# Tuning a minibinder against a cyanobacterial PIN domain

The target is a PIN domain-containing protein from Cyanophyceae, and the sequence used may be a single domain of it. Its binding site combines hydrophobic and charged residues on two helical stretches with a neighbouring loop and strand.

Target sequence: MNGMKLDYLIDTNIFISLFNDQLSEPIPDSQLGYSIITKIELLSFTSLSEEEEKLIRTSLKSLSEISLNSNIADIAEKTIQLRQKYNLKIPDAIIVSSAWETQSILITNDQQLKKINEIEIISLGTKTP

The minibinder has 63 residues and meets this site with two helices, chiefly the second.

Starting sequence: SPRRRELERMLRETQAHLRRVQRKYRRGGGDPAALARFIRLAKALIELIQIQIRREIRKEAAQ

Folding the sequences together gives this model.
Amino acid sequence: MNGMKLDYLIDTNIFISLFNDQLSEPIPDSQLGYSIITKIELLSFTSLSEEEEKLIRTSLKSLSEISLNSNIADIAEKTIQLRQKYNLKIPDAIIVSSAWETQSILITNDQQLKKINEIEIISLGTKTP
Amino acid sequence: SPRRRELERMLRETQAHLRRVQRKYRRGGGDPAALARFIRLAKALIELIQIQIRREIRKEAAQ
Repeated sequence: MNGMKLDYLIDTNIFISLFNDQLSEPIPDSQLGYSIITKIELLSFTSLSEEEEKLIRTSLKSLSEISLNSNIADIAEKTIQLRQKYNLKIPDAIIVSSAWETQSILITNDQQLKKINEIEIISLGTKTP
Repeated sequence: SPRRRELERMLRETQAHLRRVQRKYRRGGGDPAALARFIRLAKALIELIQIQIRREIRKEAAQ
């Protein structure tokens, strides 16, 4: 972690909504982070120009990245528990267990994650056509 | 702080990058939809950097 306690962990779908100017509520003015899974998803999800990739990488450098290095065993155990209890896909389970391990609030608009009781989850409003 | 200075540098570089891409497009380059996506992405990055700069300023004030 980057020194200070992480307040919010931002899920991939929130970044996508932000990048498409689809959020109607602001990102909290707080210490923000993301899982390495979200980095993988953002950089592999779209066909990016070199200039767009640079912007996404710069965006993530401004935030805190949750590494799997020193906490991998604890995150793995939480991931196992979450998959068994909630039938989560592995990427979602790692993101949720990362929020659980860091005691951060997960920001996500994935309604299927709202059932998870081990962490605090908030959603951000979106613009509708 | 060193982190605040790094973030401020990233902000300036992002703003300069946006201006360079806009100039390239005006000179007959590129797909208008691609430019619009780049602008939205740059604005989102600027917002995230500014949030972290404000966080660093508050952290410094609390020391």

Every structure and binding verdict here comes from computation, not measurement. Each mutant is made from the reference, the best design so far, and replaces it only if predicted to bind better.

## The target's loop and hydrophobic patch

The first mutation, R55V, replaces a helix 2 arginine that only grazes target Asp7, Ser30 and Gln31. With this change, predicted affinity rises, and the mutant becomes the reference. Val55 rests against Ser30 and Gln31, while binder Gln52 gains hydrogen bonds to target Gln31 and the Leu32 backbone, and binder Arg54 settles against target Asp29. A compact side chain probably lets the helix fit the loop more closely.

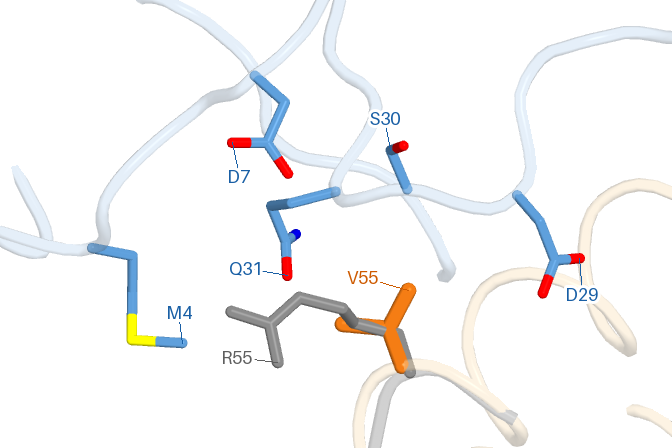
R55V beside target Asp7, Ser30 and Gln31, with the old side chain in gray, the new one in orange and target residues in blue. In every panel, a dashed line is a polar contact in that particular model; a bond that most other predictions lack is treated as absent in the text.

R58E reverses the charge of a helix 2 arginine that forms a salt bridge with target Asp29 and hydrogen-bonds to its backbone. The computed verdict is neutral, so Arg58 stays. Glu58 finds no lasting contact, which suggests that these bonds near the helix end add little, perhaps because water competes for them.

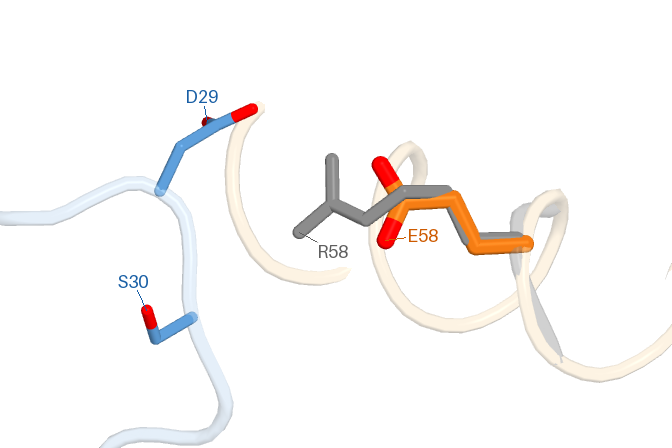
R58E with target Asp29 and Ser30.

L41W enlarges a helix 2 leucine lying against target Phe19, Glu52, Leu55 and Ile56. The predicted binding call is no change, and Leu41 remains. Trp41 loses Leu55 but reaches the target's Leu48, apparently an even trade of hydrophobic surface.

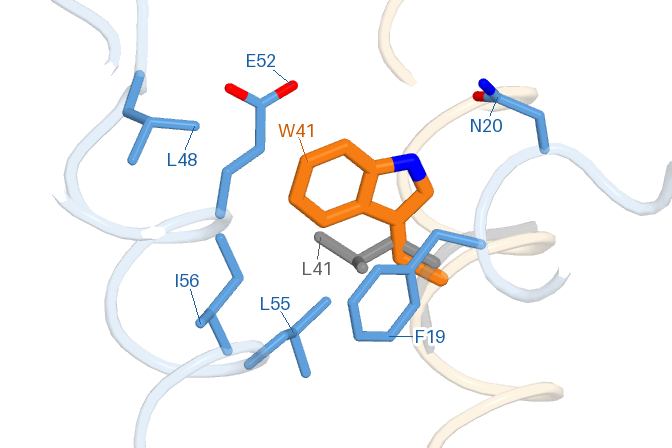
L41W among target Phe19, Leu48, Glu52, Leu55 and Ile56.

Binder Gln52, on helix 2, hydrogen-bonds to target Gln31 and the backbones of Ser30 and Leu32, and touches Leu32 and Leu63. As a variant of the reference, Q52M is predicted to be an equally effective binder, and is not kept. Met52 lies against Gln31, Leu32 and Leu63, so nonpolar contact may offset the lost hydrogen bonds.

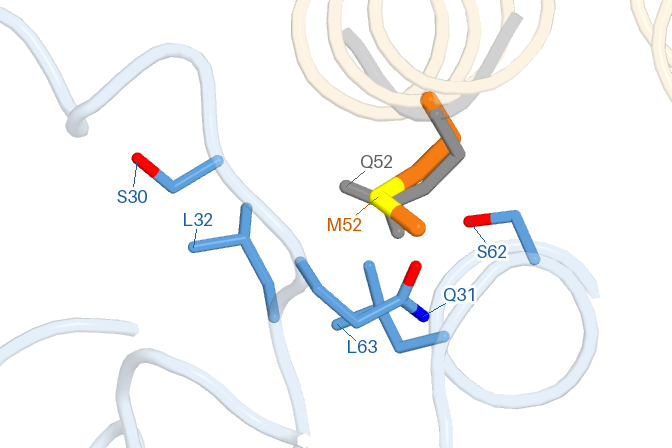
Q52M with target Ser30, Gln31, Leu32 and Leu63.

L41F returns to the binder leucine that meets target Phe19, Glu52, Leu55 and Ile56. If it is introduced, the target is expected to find the binder an unchanged partner, so the reference stands. Phe41 touches the same residues, and its ring seems to offer nothing beyond what leucine supplies.

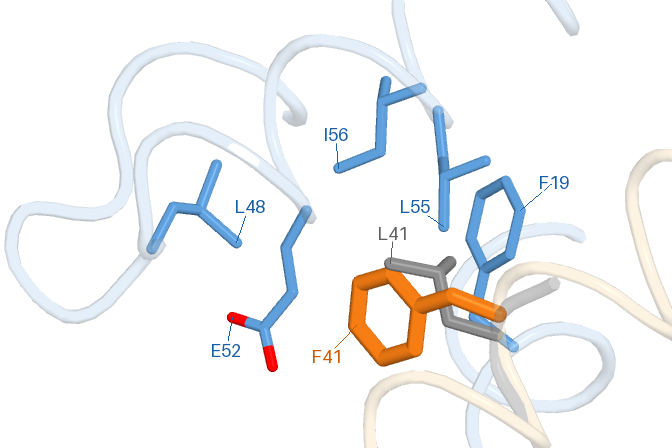
L41F among target Phe19, Glu52, Leu55 and Ile56.

## The contacts of helix 1

H17N shortens a helix 1 histidine that hydrogen-bonds to target Glu51 and leans on Glu51, Lys54 and Leu55. With the binder modified this way, modelled affinity holds steady, and His17 stays. Asn17 has no persistent target contact, but binder Ala42 now meets Leu55, which may compensate.

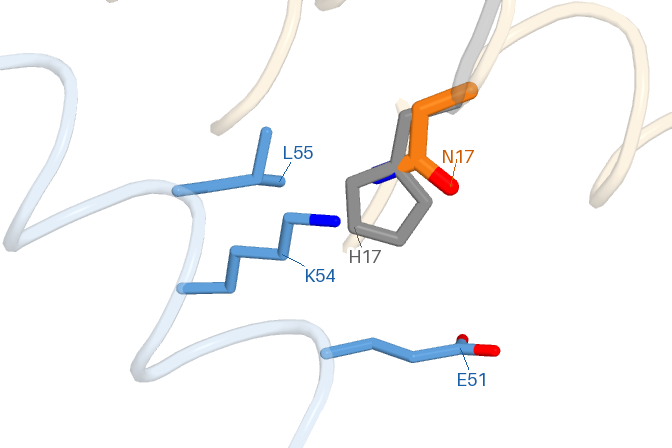
H17N facing target Glu51, Lys54 and Leu55.

M10Q puts a polar amide in place of a helix 1 methionine spanning target Thr58, Lys61 and Ser62. The predicted verdict is neutral, and Met10 is retained. Gln10 touches only Lys61, and binder Arg3 loses its hydrogen bond to that residue's backbone. This part of the interface appears to tolerate thinner contact.

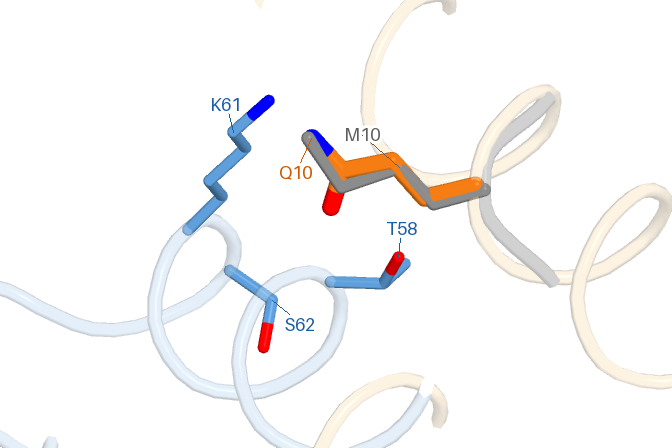
M10Q with target Thr58, Lys61 and Ser62.

## The binding face of helix 2

F38D swaps a helix 2 phenylalanine, which rests on target Glu51 and Leu55, for a small acid. The computed binding call is a gain, and this mutant becomes the reference. The contacts do not explain it: Asp38 sits near the like charge of Glu51, binder His17 loses its hydrogen bond to Glu51, and binder Leu45 parts from target Leu55. Removing the bulky ring may matter more than what replaces it.

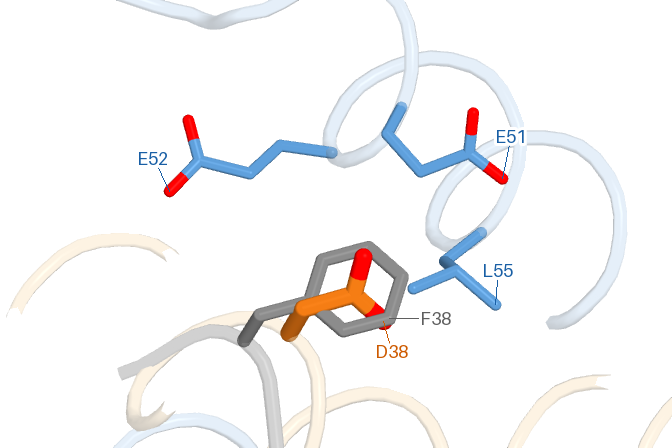
F38D beside target Glu51, Glu52 and Leu55.

Binder Leu41 now touches target Phe19, Glu52 and Leu55. As a variant of the new reference, L41Y is modelled to bind about equally well, so leucine stays. Tyr41 keeps these partners and adds Ile56, while binder Arg3 comes against target Ser62. As with the other aromatics, extra size seems tolerated but unnecessary.

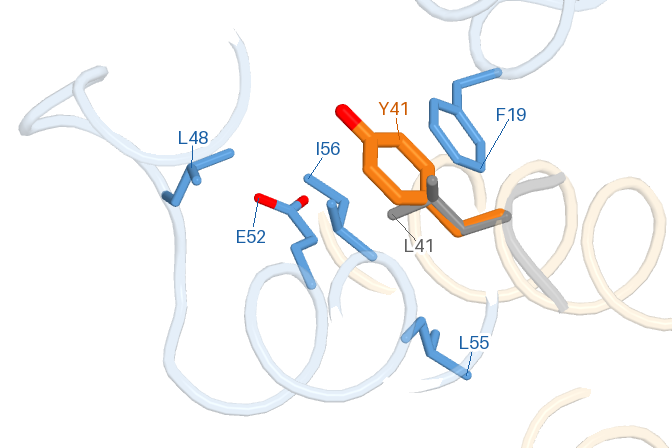
L41Y among target Phe19, Glu52, Leu55 and Ile56.

L48A trims the binder's Leu48, which reaches from the middle of helix 2 to target Leu18 and Leu63. With this mutation built in, the target is predicted to find the binder a far looser partner, and leucine is retained. Ala48 merely brushes target Ser62, and binder Ile51 loses target Leu32, although binder Leu45 regains target Leu55. The methyl group likely leaves a central hydrophobic space unfilled.

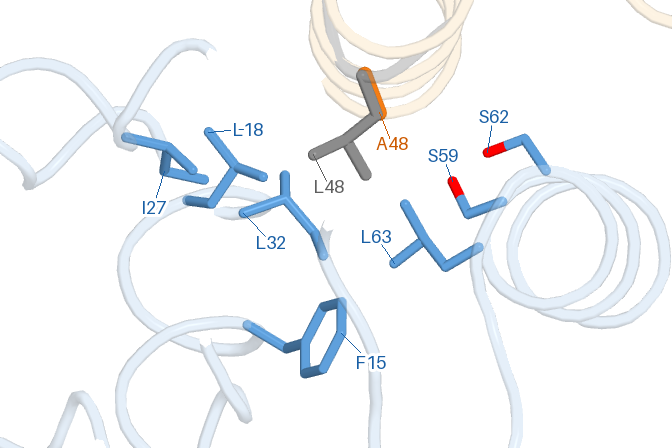
L48A with target Leu18, Leu32, Ser62 and Leu63.

D38N removes the charge from the binder aspartate lying near target Glu51. Through this modification, predicted affinity holds level, and Asp38 remains. Asn38 hydrogen-bonds to Glu51, yet exchanging repulsion for a bond brings no evident benefit. That fits the idea that small size counts for more than charge here.

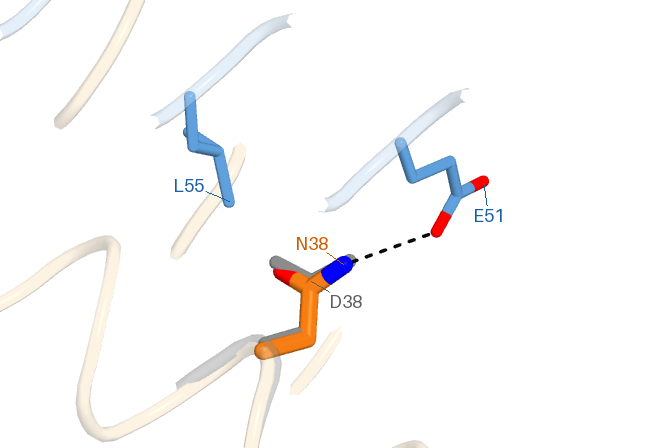
D38N beside target Glu51 and Leu55.

L45A cuts back a helix 2 leucine in contact with target Thr58 and Ser59. The computed verdict is a gain, and the mutation joins the reference. Ala45 keeps only Ser59, but binder Leu48 now reaches Ser59 too, and binder Ile49 meets target Ser62. The smaller residue plausibly lets its neighbours settle closer to the target helix.

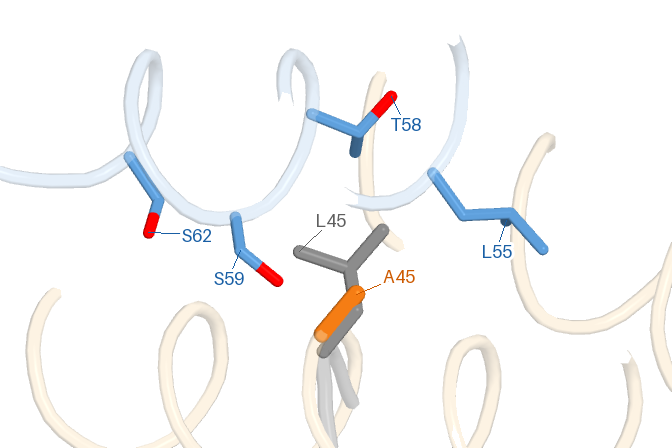
L45A with target Leu55, Thr58, Ser59 and Ser62.

## The flanks of the interface

R9Q neutralizes a helix 1 arginine that has no stable contact with the target. The predicted call is no change, and the reference stands. Gln9 likewise finds no partner, so the position probably contributes little to binding.

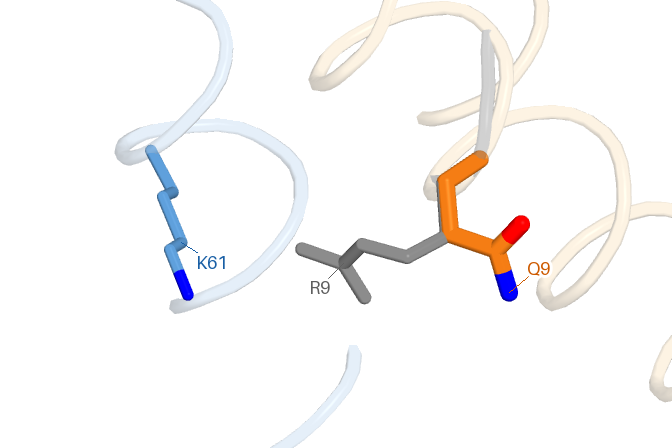
R9Q with target Lys61.

Binder Arg40, on helix 2, lies along target Asn20 and Asp21. The R40N variant is expected to bind as effectively as the reference, and is not carried forward. Asn40 only skims Phe19, Asn20 and Asp21, suggesting that the arginine's contact is dispensable.

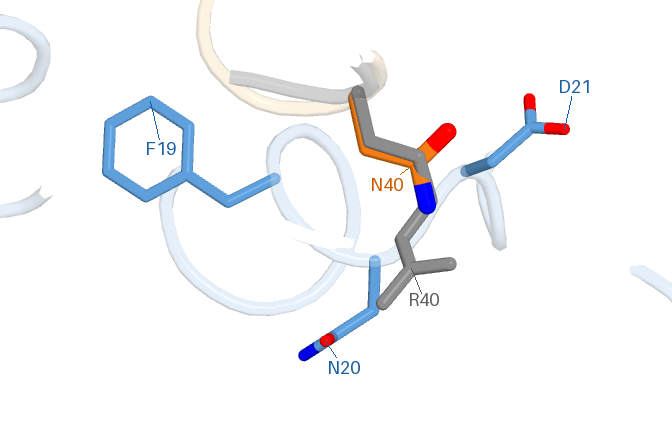
R40N near target Phe19, Asn20 and Asp21.

M10L places a branched hydrophobe where the binder's methionine covers target Thr58, Lys61 and Ser62. If it is engineered in, the target is predicted to find an unchanged partner, so Met10 stays. Leu10 covers the same residues. Binder His17 and Gln52 gain hydrogen bonds to target Glu51 and the Leu32 backbone respectively, and binder Asp38 touches Glu51, while binder Glu6 loses its salt bridge to Lys61. These shifts may be minor or may cancel.

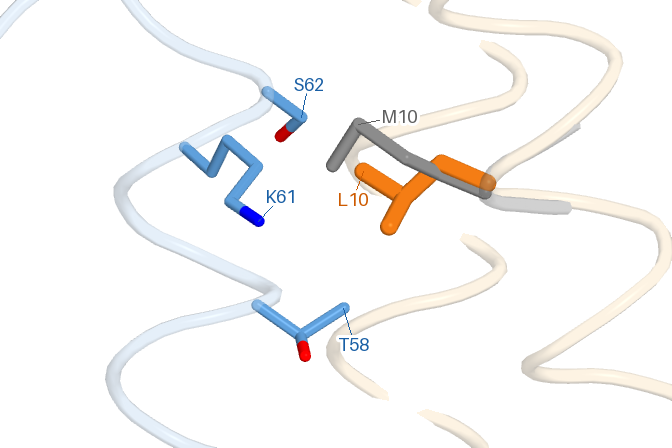
M10L against target Thr58, Lys61 and Ser62.

E6T replaces the helix 1 glutamate that pairs with target Lys61. With this mutation, computed affinity holds steady, and Glu6 is kept. Thr6 makes no lasting contact, and binder Arg3 loses its bond to the Lys61 backbone. The salt bridge presumably earns little more than it costs in lost hydration.

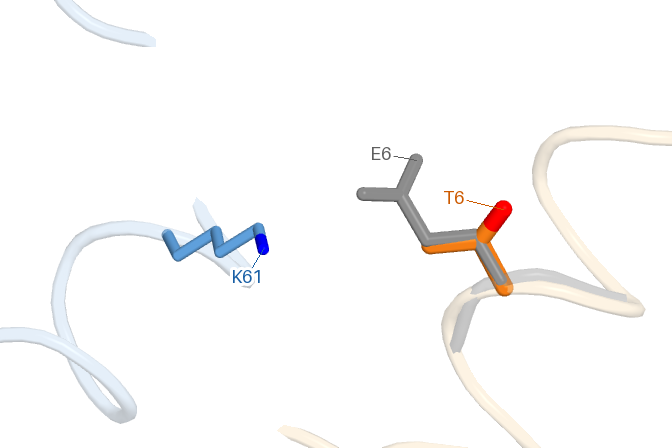
E6T beside target Lys61.

A44Y adds a large ring at a helix 2 alanine that touches target Leu18 and Phe19. The modelled verdict is neutral, leaving Ala44 in place. Tyr44 keeps those contacts and hydrogen-bonds to target Asp21. Binder Arg40 bonds to the Phe19 backbone, and binder His17 and Asp38 engage target Glu51. Losses may balance these gains, as binder Glu6, His17 and Leu48 give up target Lys61, Leu55 and Leu63 respectively.

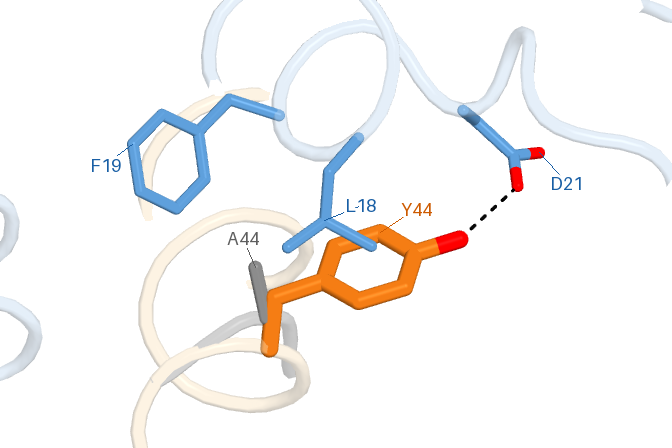
A44Y with target Leu18, Phe19 and Asp21.

## The whole interface

The best design of the series carries R55V/F38D/L45A. It is predicted to bind far better than the start, and its interface is modelled with confidence.

Final sequence: SPRRRELERMLRETQAHLRRVQRKYRRGGGDPAALARDIRLAKAAIELIQIQIRVEIRKEAAQ

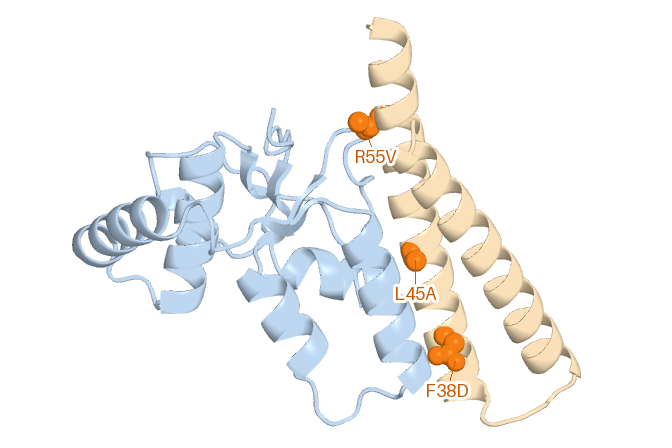
The final complex, with the target in pale blue, the binder in pale orange and the side chains changed by R55V/F38D/L45A as orange spheres.

The predictions favor a binder anchored by the hydrophobic face of helix 2. The clearest requirement is a substantial nonpolar side chain at position 48, where leucine meets target Leu18, Ser59 and Leu63. Position 41 accepts leucine or an aromatic against target Phe19. Binder Ile51 covers target Ile27 and Leu32, and binder Arg37 and Arg54 pair with target Glu52 and Asp29, though no mutant tests these positions.

Around that anchor, the predictions favor compact residues: valine at 55 against the target loop, alanine at 45 against target Ser59, and aspartate or asparagine at 38. Position 52 takes glutamine or methionine and position 44 alanine or tyrosine, while the contacts of binder positions 6, 10, 17, 40 and 58 can be reduced individually at little predicted cost.

Avoid shrinking binder Leu48 to alanine or restoring the bulky residues at 38, 45 and 55, and do not assume that an extra hydrogen bond or a larger ring will raise predicted affinity. This target appears to want its hydrophobic centre filled, with nearby side chains small enough to let the helix sit close.